A helical minibinder against a rhodanese-like domain

The starting design was a 75-residue minibinder, modelled with its second and third helices against a largely helical face of a rhodanese-like domain-containing protein from a Sphingobacteriaceae bacterium. All structures and outcomes described here were computed, not measured, and may not reflect real binding.

Target sequence: MKNRNGMLMLTVAFSLILLSNCQSQTNNKQEVEPQKNEIMKNKEIIVDVRSPEEWEFDGHADCSVNYPLDEIQDKVEDLKKYDHIVLVCRSGNRAGVAKRILEQAGLKNVENKGPWQNAVCPN

Starting binder sequence: SAEERREILEALLREAEEMRRESSGETRRKVRRLERLIRFLLEHSAGDMDEEAFRDAVDYIRVILRRLQRAIESQ

Predicted structure:
């Protein structure tokens, strides 16, 4: 019943023994770049749900993709690949409908940013 | 009102269904997508949607319907 000394044989030693498998140490060096891991986990897409004509002729954010409101239900599988989905349109009203569509389909972290001019593209 | 919104959406849906029966190929696929949007609005948004948001959604659907009708007539 009393094997407290066995439990105090330092779980740290167990971790060090497992880490002495040389391959895991090389992989750990790549994980010292948390910015890289956060970028992979924080993939963002900016979706403009306006008509193709509005997107083409009225201007759009360079980094946006045009998934018109009547097509957005077909894009659910593609959008599941992203951690953050930003929706824009002319005023925010259609983006609100799109947000409800995507949330009903089970997507998380969907943001309505209103007018497409509010989209912020990285340089 | 919710009933007025339902009547508007049901009329748009009937128009799209007729258009689907008259269309083929890519045009028919686009009409089916629009039907799904209209059905979503009937089920999820007509009663509690902001009035301006409802009008904008309907205006969008009408623009798409007119474009698809022209495509059918030019085939």
């Amino acid at each position: 019943m009393k094997n407290r000394n066995g439990m105090l044989m330092l779980t740290v030693a167990f971790s060090l023994i497992l880490l002495s498998n040389c391959q895991s140490q090389t992989n750990n060096k790549q994980e010292v770049e948390p910015q890289k891991n956060e970028i992979m986990k924080n993939k963002e897409i900016i979706v403009d749900v306006r008509s193709p004509e509005e997107w083409e002729f009225d201007g759009h954010a360079d980094c946006s993709v045009n998934y018109p409101l009547d097509e957005i239900q077909d894009k659910v599988e593609d959008l599941k690949k992203y951690d953050h989905i930003v929706l824009v349109c002319r005023s925010g009203n259609r983006a609100g409908v799109a947000k409800r569509i995507l949330e009903q389909a089970g997507l998380k972290n969907v943001e309505n940013k209103g007018p497409w001019q509010n989209a912020v593209c990285p340089n | 009102s919710a009933e007025e919104r339902r009547e508007i959406l049901e009329a748009l849906l009937r128009e799209a269904e007729e258009m689907r029966r008259e269309s083929s190929g890519e045009t028919r696929r686009k009409v089916r997508r629009l039907e799904r949007l209209i059905r979503f609005l009937l089920e999820h948004s007509a009663g509690d949607m902001d009035e301006e948001a409802f009008r904008d959604a309907v205006d969008y659907i009408r623009v798409i319907l007119r474009r698809l009708q022209r495509a059918i007539e030019s085939q």

On the binder's second helix, Arg33 and Arg36 formed salt bridges with the target's Glu71 and Asp74, and Leu37 rested on its Leu69 and Asp70. The binder's Phe40, His44, Ser45 and loop residue Asp48 gathered around the target's Arg100, Ile101 and Gln104. On the third helix, Ala53 and Asp56 met the target's Asn93, Tyr60 lay among its Ser51, Leu69, Asp70 and Arg94, and Arg67 paired with its Glu53. Each step mutated the reference, the best design up to that point, which was initially this one.

Step 1. Glutamine in place of the binder's Arg67 rendered it neither more nor less potent in predicted binding. The salt bridge with the target's Glu53 became a hydrogen bond, suggesting that a neutral polar partner served this carboxylate about as well as a charged one. The reference kept arginine.

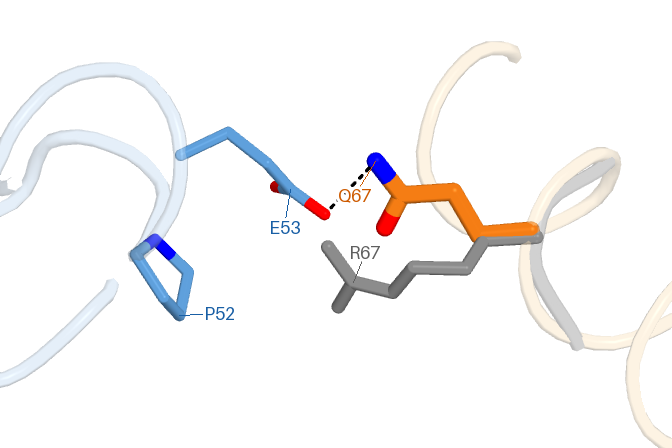
Glutamine in place of Arg67 beside the target's Pro52 and Glu53, with the old side chain gray, the new one orange and target residues blue. Here and below, any dashes link polar atoms that lie close in one sampled model; the description keeps to bonds found in a majority of the models.

Step 2. In comparison to the reference, the binder carrying tyrosine in place of Leu41 and threonine in place of Asp56 showed a large loss of predicted affinity. Leucine had grazed the target's Val97, and aspartate had hydrogen-bonded to its Asn93. The variant could not be placed reliably on the target, so no new contacts explained the loss, and both mutations were dropped.

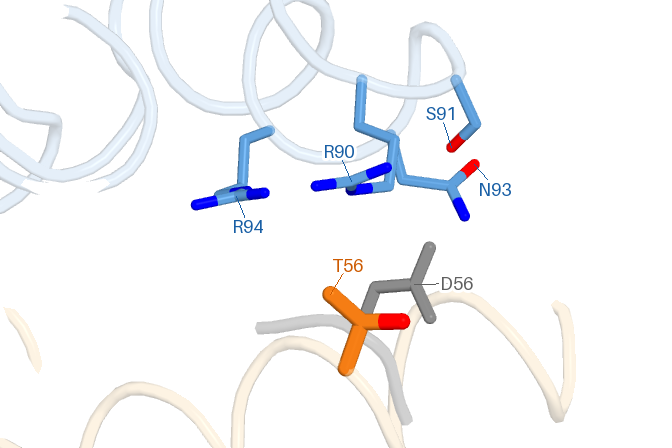
Threonine in place of Asp56, with the target's Ser91, Asn93 and Arg94.

Step 3. Phenylalanine in place of Leu37, together with serine in place of Asp56, hurt modelled binding severely. The ring extended leucine's contacts to the target's Val97 and Ile101, but the short serine lost the hydrogen bond to its Asn93. Added nonpolar contact evidently did not ensure a better fit, although either mutation could have been responsible. Neither was kept.

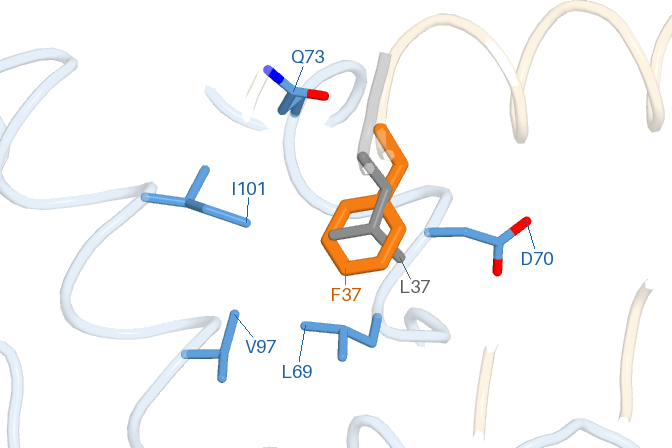
Phenylalanine in place of Leu37, among the target's Leu69, Asp70, Val97 and Ile101.

Step 4. For the variant with glutamine in place of His44 and histidine in place of Ile64, binding was expected to be weaker than the reference's. Gln44 hydrogen-bonded to the target's Gln104, but the backbone hydrogen bond between position 44 and the target's Arg100 disappeared. His64 brushed the target's Ser51 instead of its Asp70. The lost bond may have mattered, though the effects were not separated, and the pair was discarded.

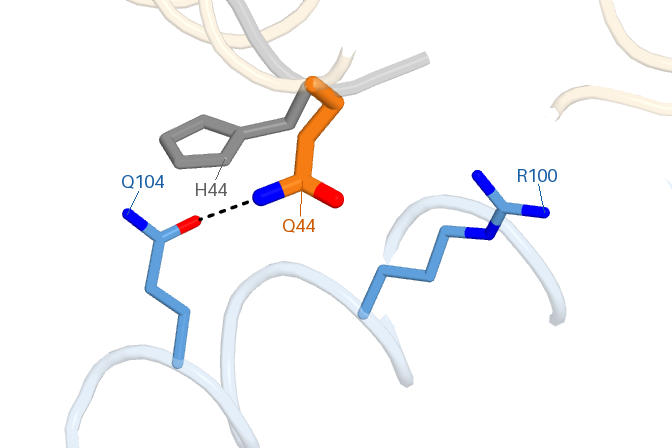
Glutamine in place of His44, beside the target's Arg100 and Gln104.

Step 5. Arginine in place of Leu34 and tryptophan in place of Ala53 rendered the binder far less potent in the prediction. Leucine had only skimmed the target's Asp70, while alanine had sat against its Asn93. Tryptophan may have been too bulky for that spot, but no dependable arrangement of the complex emerged to show it. The reference stood.

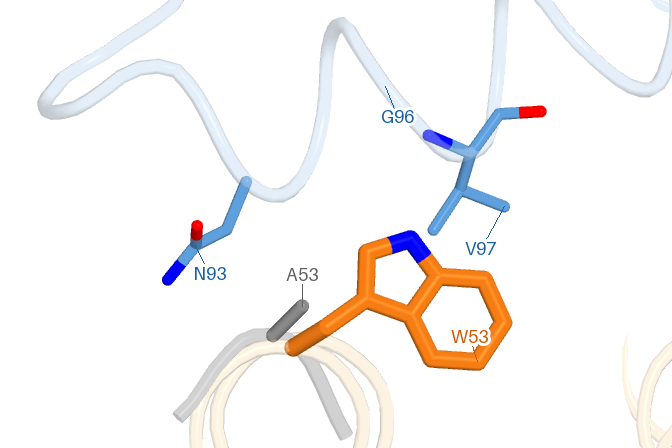
Tryptophan in place of Ala53, with the target's Asn93, Gly96 and Val97.

Step 6. Compared with the reference, the binder carrying isoleucine in place of Ala57 showed a gain in predicted affinity. Alanine had made no lasting contact, whereas isoleucine reached the target's Arg94 and Val97. It probably filled vacant space, its hydrocarbon suiting both valine and the aliphatic stem of arginine. The binder's Ile64 also settled against the target's Asp70, while Tyr60 left the target's Ser51. This design became the reference.

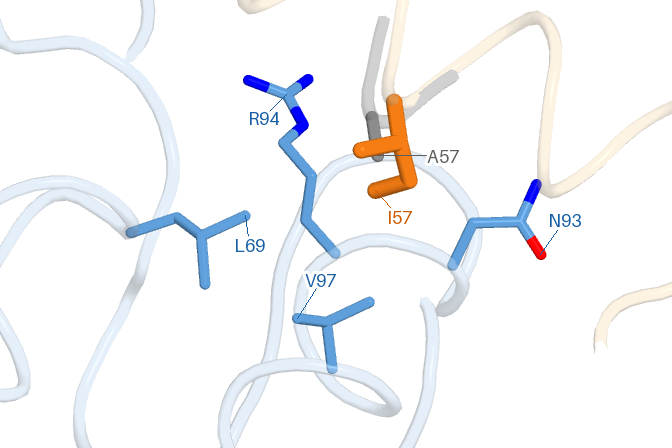
Isoleucine in place of Ala57, among the target's Leu69, Asn93, Arg94 and Val97.

Step 7. Leucine in place of Ile64 was neutral for computed binding. Both isomers leaned on the target's Asp70, so the position of the branch seemed unimportant. The binder's Tyr60 lost its hydrogen bonds to the backbone of the target's Leu69 and Asp70 without evident cost. Isoleucine stayed.

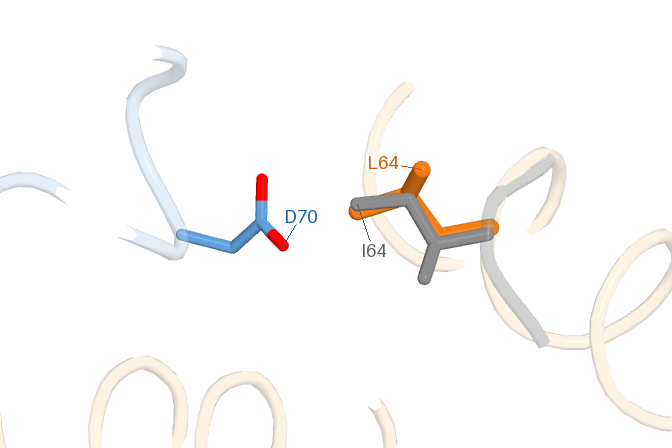
Leucine in place of Ile64, next to the target's Asp70.

Step 8. With valine in place of Asp48 and arginine in place of Glu52, binding was expected to be on par with the reference's. Valine gave up the salt bridge to the target's Arg100, and position 52 remained at the fringe of the target's Asn93 despite the charge reversal. The loop's salt bridge appeared dispensable, unless the arginine compensated for it. Neither mutation was adopted.

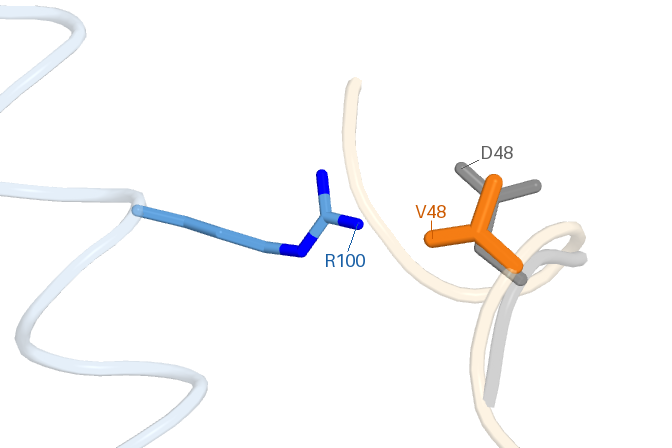
Valine in place of Asp48, near the target's Arg100.

Step 9. Glycine in place of Asp56 rendered the binder less potent in modelled binding. The hydrogen bond to the target's Asn93 vanished, and a new contact between that residue and the binder's Ile57 did not make up for it. Made alone, this mutation showed that the position mattered, probably through the polar contact and perhaps also because glycine destabilizes helices. Aspartate was retained.

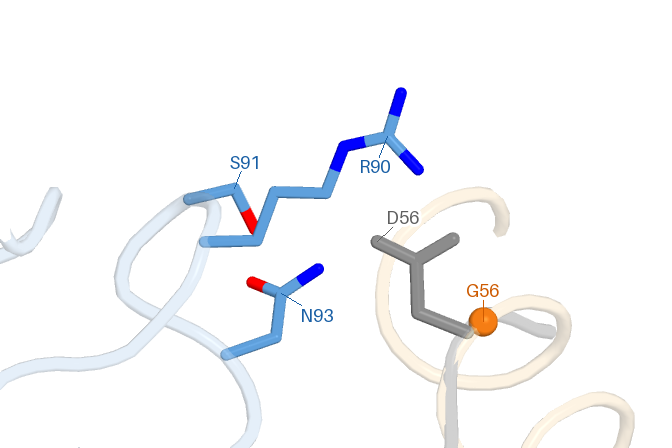
Glycine in place of Asp56, with the target's Arg90, Ser91 and Asn93.

Step 10. Relative to the reference, the binder carrying valine in place of Leu37 and aspartate in place of Ser45 showed a loss of predicted affinity. The shorter valine no longer reached the target's Leu69. Aspartate, despite its complementary charge, did not replace serine's hydrogen bond to the target's Arg100. The binder's Arg33 also lost its salt bridge to the target's Glu71, although Arg36 gained a hydrogen bond to the target's Gln73. Either mutation could have cost affinity, and both were set aside.

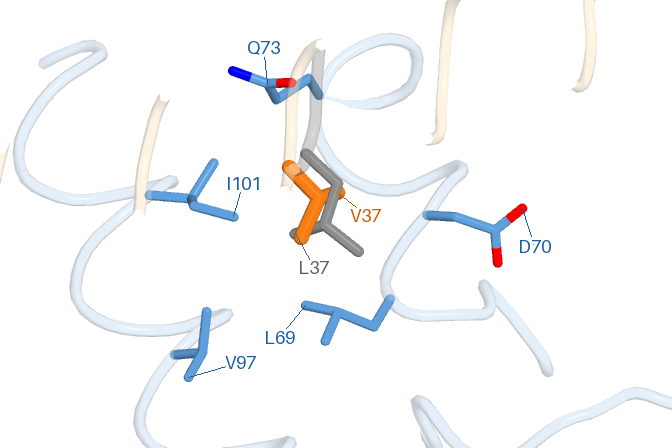
Valine in place of Leu37, with the target's Leu69, Asp70 and Gln73.

Step 11. Glutamate in place of Asp56 made no appreciable difference to predicted binding. The longer carboxylate preserved the hydrogen bond to the target's Asn93 and added one to its Ser91. Set beside the glycine result, this suggested that reaching Asn93 was useful and that further bonding added little. The reference was unchanged.

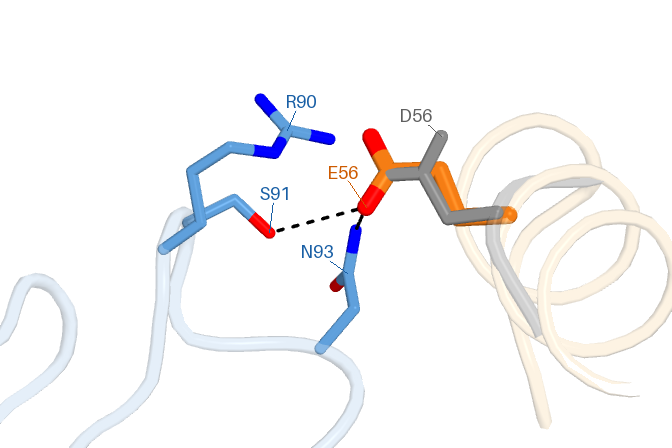
Glutamate in place of Asp56, beside the target's Ser91 and Asn93.

Step 12. For the variant with methionine in place of Ser45 and lysine in place of Arg67, binding was expected to be stronger than the reference's. Methionine traded the hydrogen bond to the target's Arg100 for packing against both Arg100 and Val97, while lysine preserved the salt bridge to the target's Glu53. A flexible nonpolar chain covering that surface was a plausible explanation, but neither mutation was tested alone. Both entered the new reference.

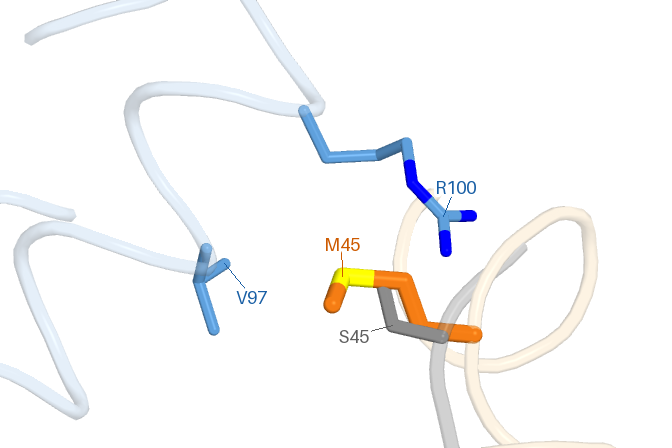
Methionine in place of Ser45, against the target's Val97 and Arg100.

Step 13. Phenylalanine in place of Leu37 and methionine in place of Phe40 rendered the binder less potent by prediction. The new ring reached the target's Ile101, but Met40 retained only Ile101 from the old ring's footprint, releasing Arg100 and Gln104. The binder's Leu41 also lost its hold on the target's Val97. The relocated aromatic group apparently covered this surface less well, and the pair was rejected.

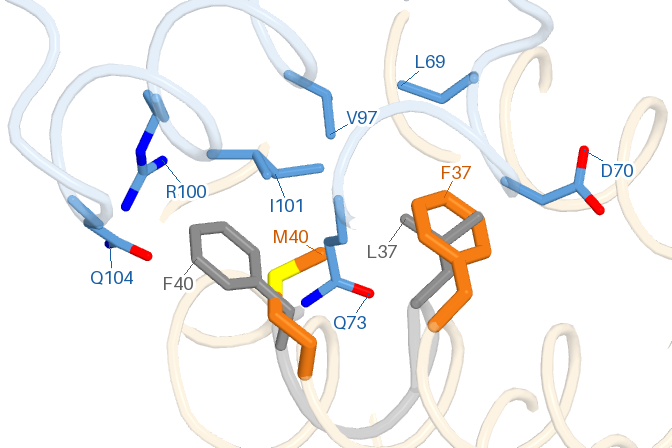
Phenylalanine in place of Leu37 and methionine in place of Phe40, with the target's Leu69, Arg100, Ile101 and Gln104.

Step 14. Against the reference, the binder carrying phenylalanine in place of Leu37 and lysine in place of Tyr60 showed a steep fall in computed affinity. Phe37 again spread to the target's Val97 and Ile101, and gained a backbone hydrogen bond with its Gln73. Lysine forfeited tyrosine's hydrogen bonds to the target's Leu69 and Asp70 and brought a positive charge close to its Arg94. Repulsion probably contributed, though the phenylalanine may have too. Neither was carried forward.

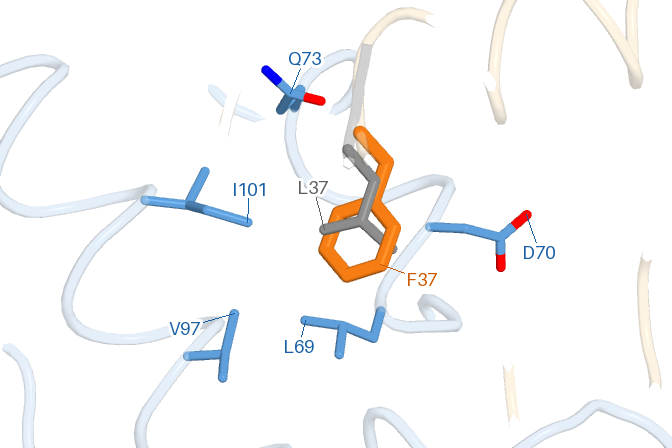
Phenylalanine in place of Leu37, with the target's Leu69, Gln73, Val97 and Ile101.

Step 15. Phenylalanine in place of Leu37, combined with glutamine in place of Ile57, greatly hurt predicted binding. The ring made its wider nonpolar contacts, while the polar glutamine stayed against the target's Val97 but lost its Arg94. Every design containing Phe37 had fared worse, hinting at crowding, but each had also altered another contact residue. The reference remained.

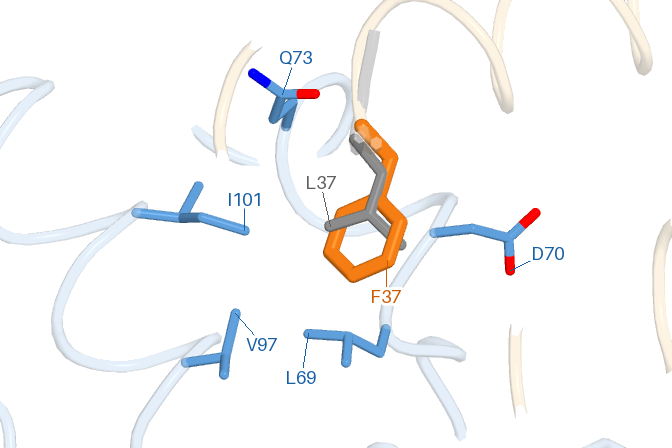
Phenylalanine in place of Leu37, near the target's Leu69, Asp70, Val97 and Ile101.

Step 16. For the variant with glutamate in place of Asp48 and leucine in place of Ile64, expected binding matched the reference's. Glutamate maintained the salt bridge to the target's Arg100, and leucine the contact with its Asp70. These conservative mutations left the local chemistry intact and were not adopted.

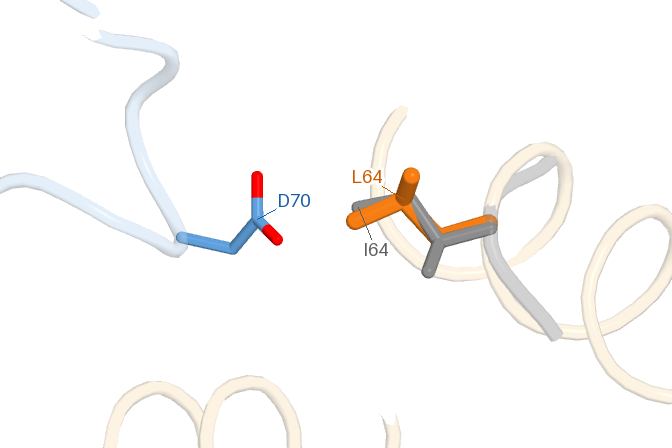
Leucine in place of Ile64, alongside the target's Asp70.

The best design overall was that of step 12, carrying Met45, Ile57 and Lys67. It was predicted to bind far better than the starting design, with a confidently modelled interface.

Final binder sequence: SAEERREILEALLREAEEMRRESSGETRRKVRRLERLIRFLLEHMAGDMDEEAFRDIVDYIRVILRKLQRAIESQ

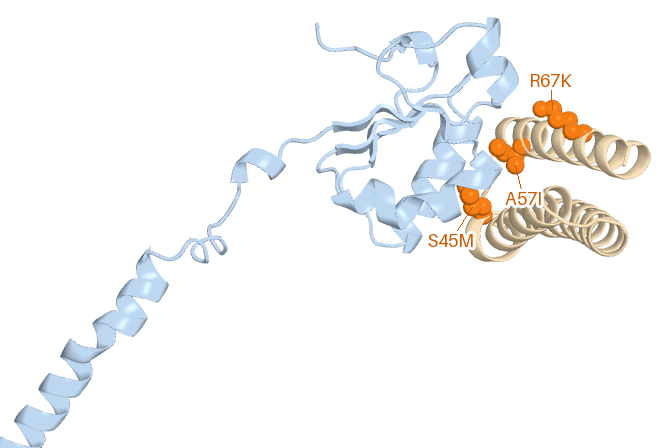
The final complex, with the target pale blue, the binder pale orange and side chains differing from the start as orange spheres.

The predictions favored nonpolar coverage of the target's Val97 and the neighboring Arg94 and Arg100, supplied by the binder's Ile57 and, with less direct evidence, Met45. They also favored keeping the binder's Leu37 against the target's Leu69, Phe40 across its Arg100, Ile101 and Gln104, and Tyr60 between its Leu69, Asp70 and Arg94. Binder position 56 did best with a carboxylate able to hydrogen-bond to the target's Asn93. The binder's Arg33 and Arg36 continued to complement the target's Glu71 and Asp74, though they were never varied. Binder positions 48 and 67 appeared tolerant, and 64 accepted leucine or isoleucine.

The predictions disfavored glycine at binder position 56. On the weaker evidence of paired mutations, they also argued against a larger or smaller residue at 37, bulk at 41 or 53, replacement of His44, aspartate at 45, a polar residue at 57, and a positive charge at 60 facing the target's Arg94.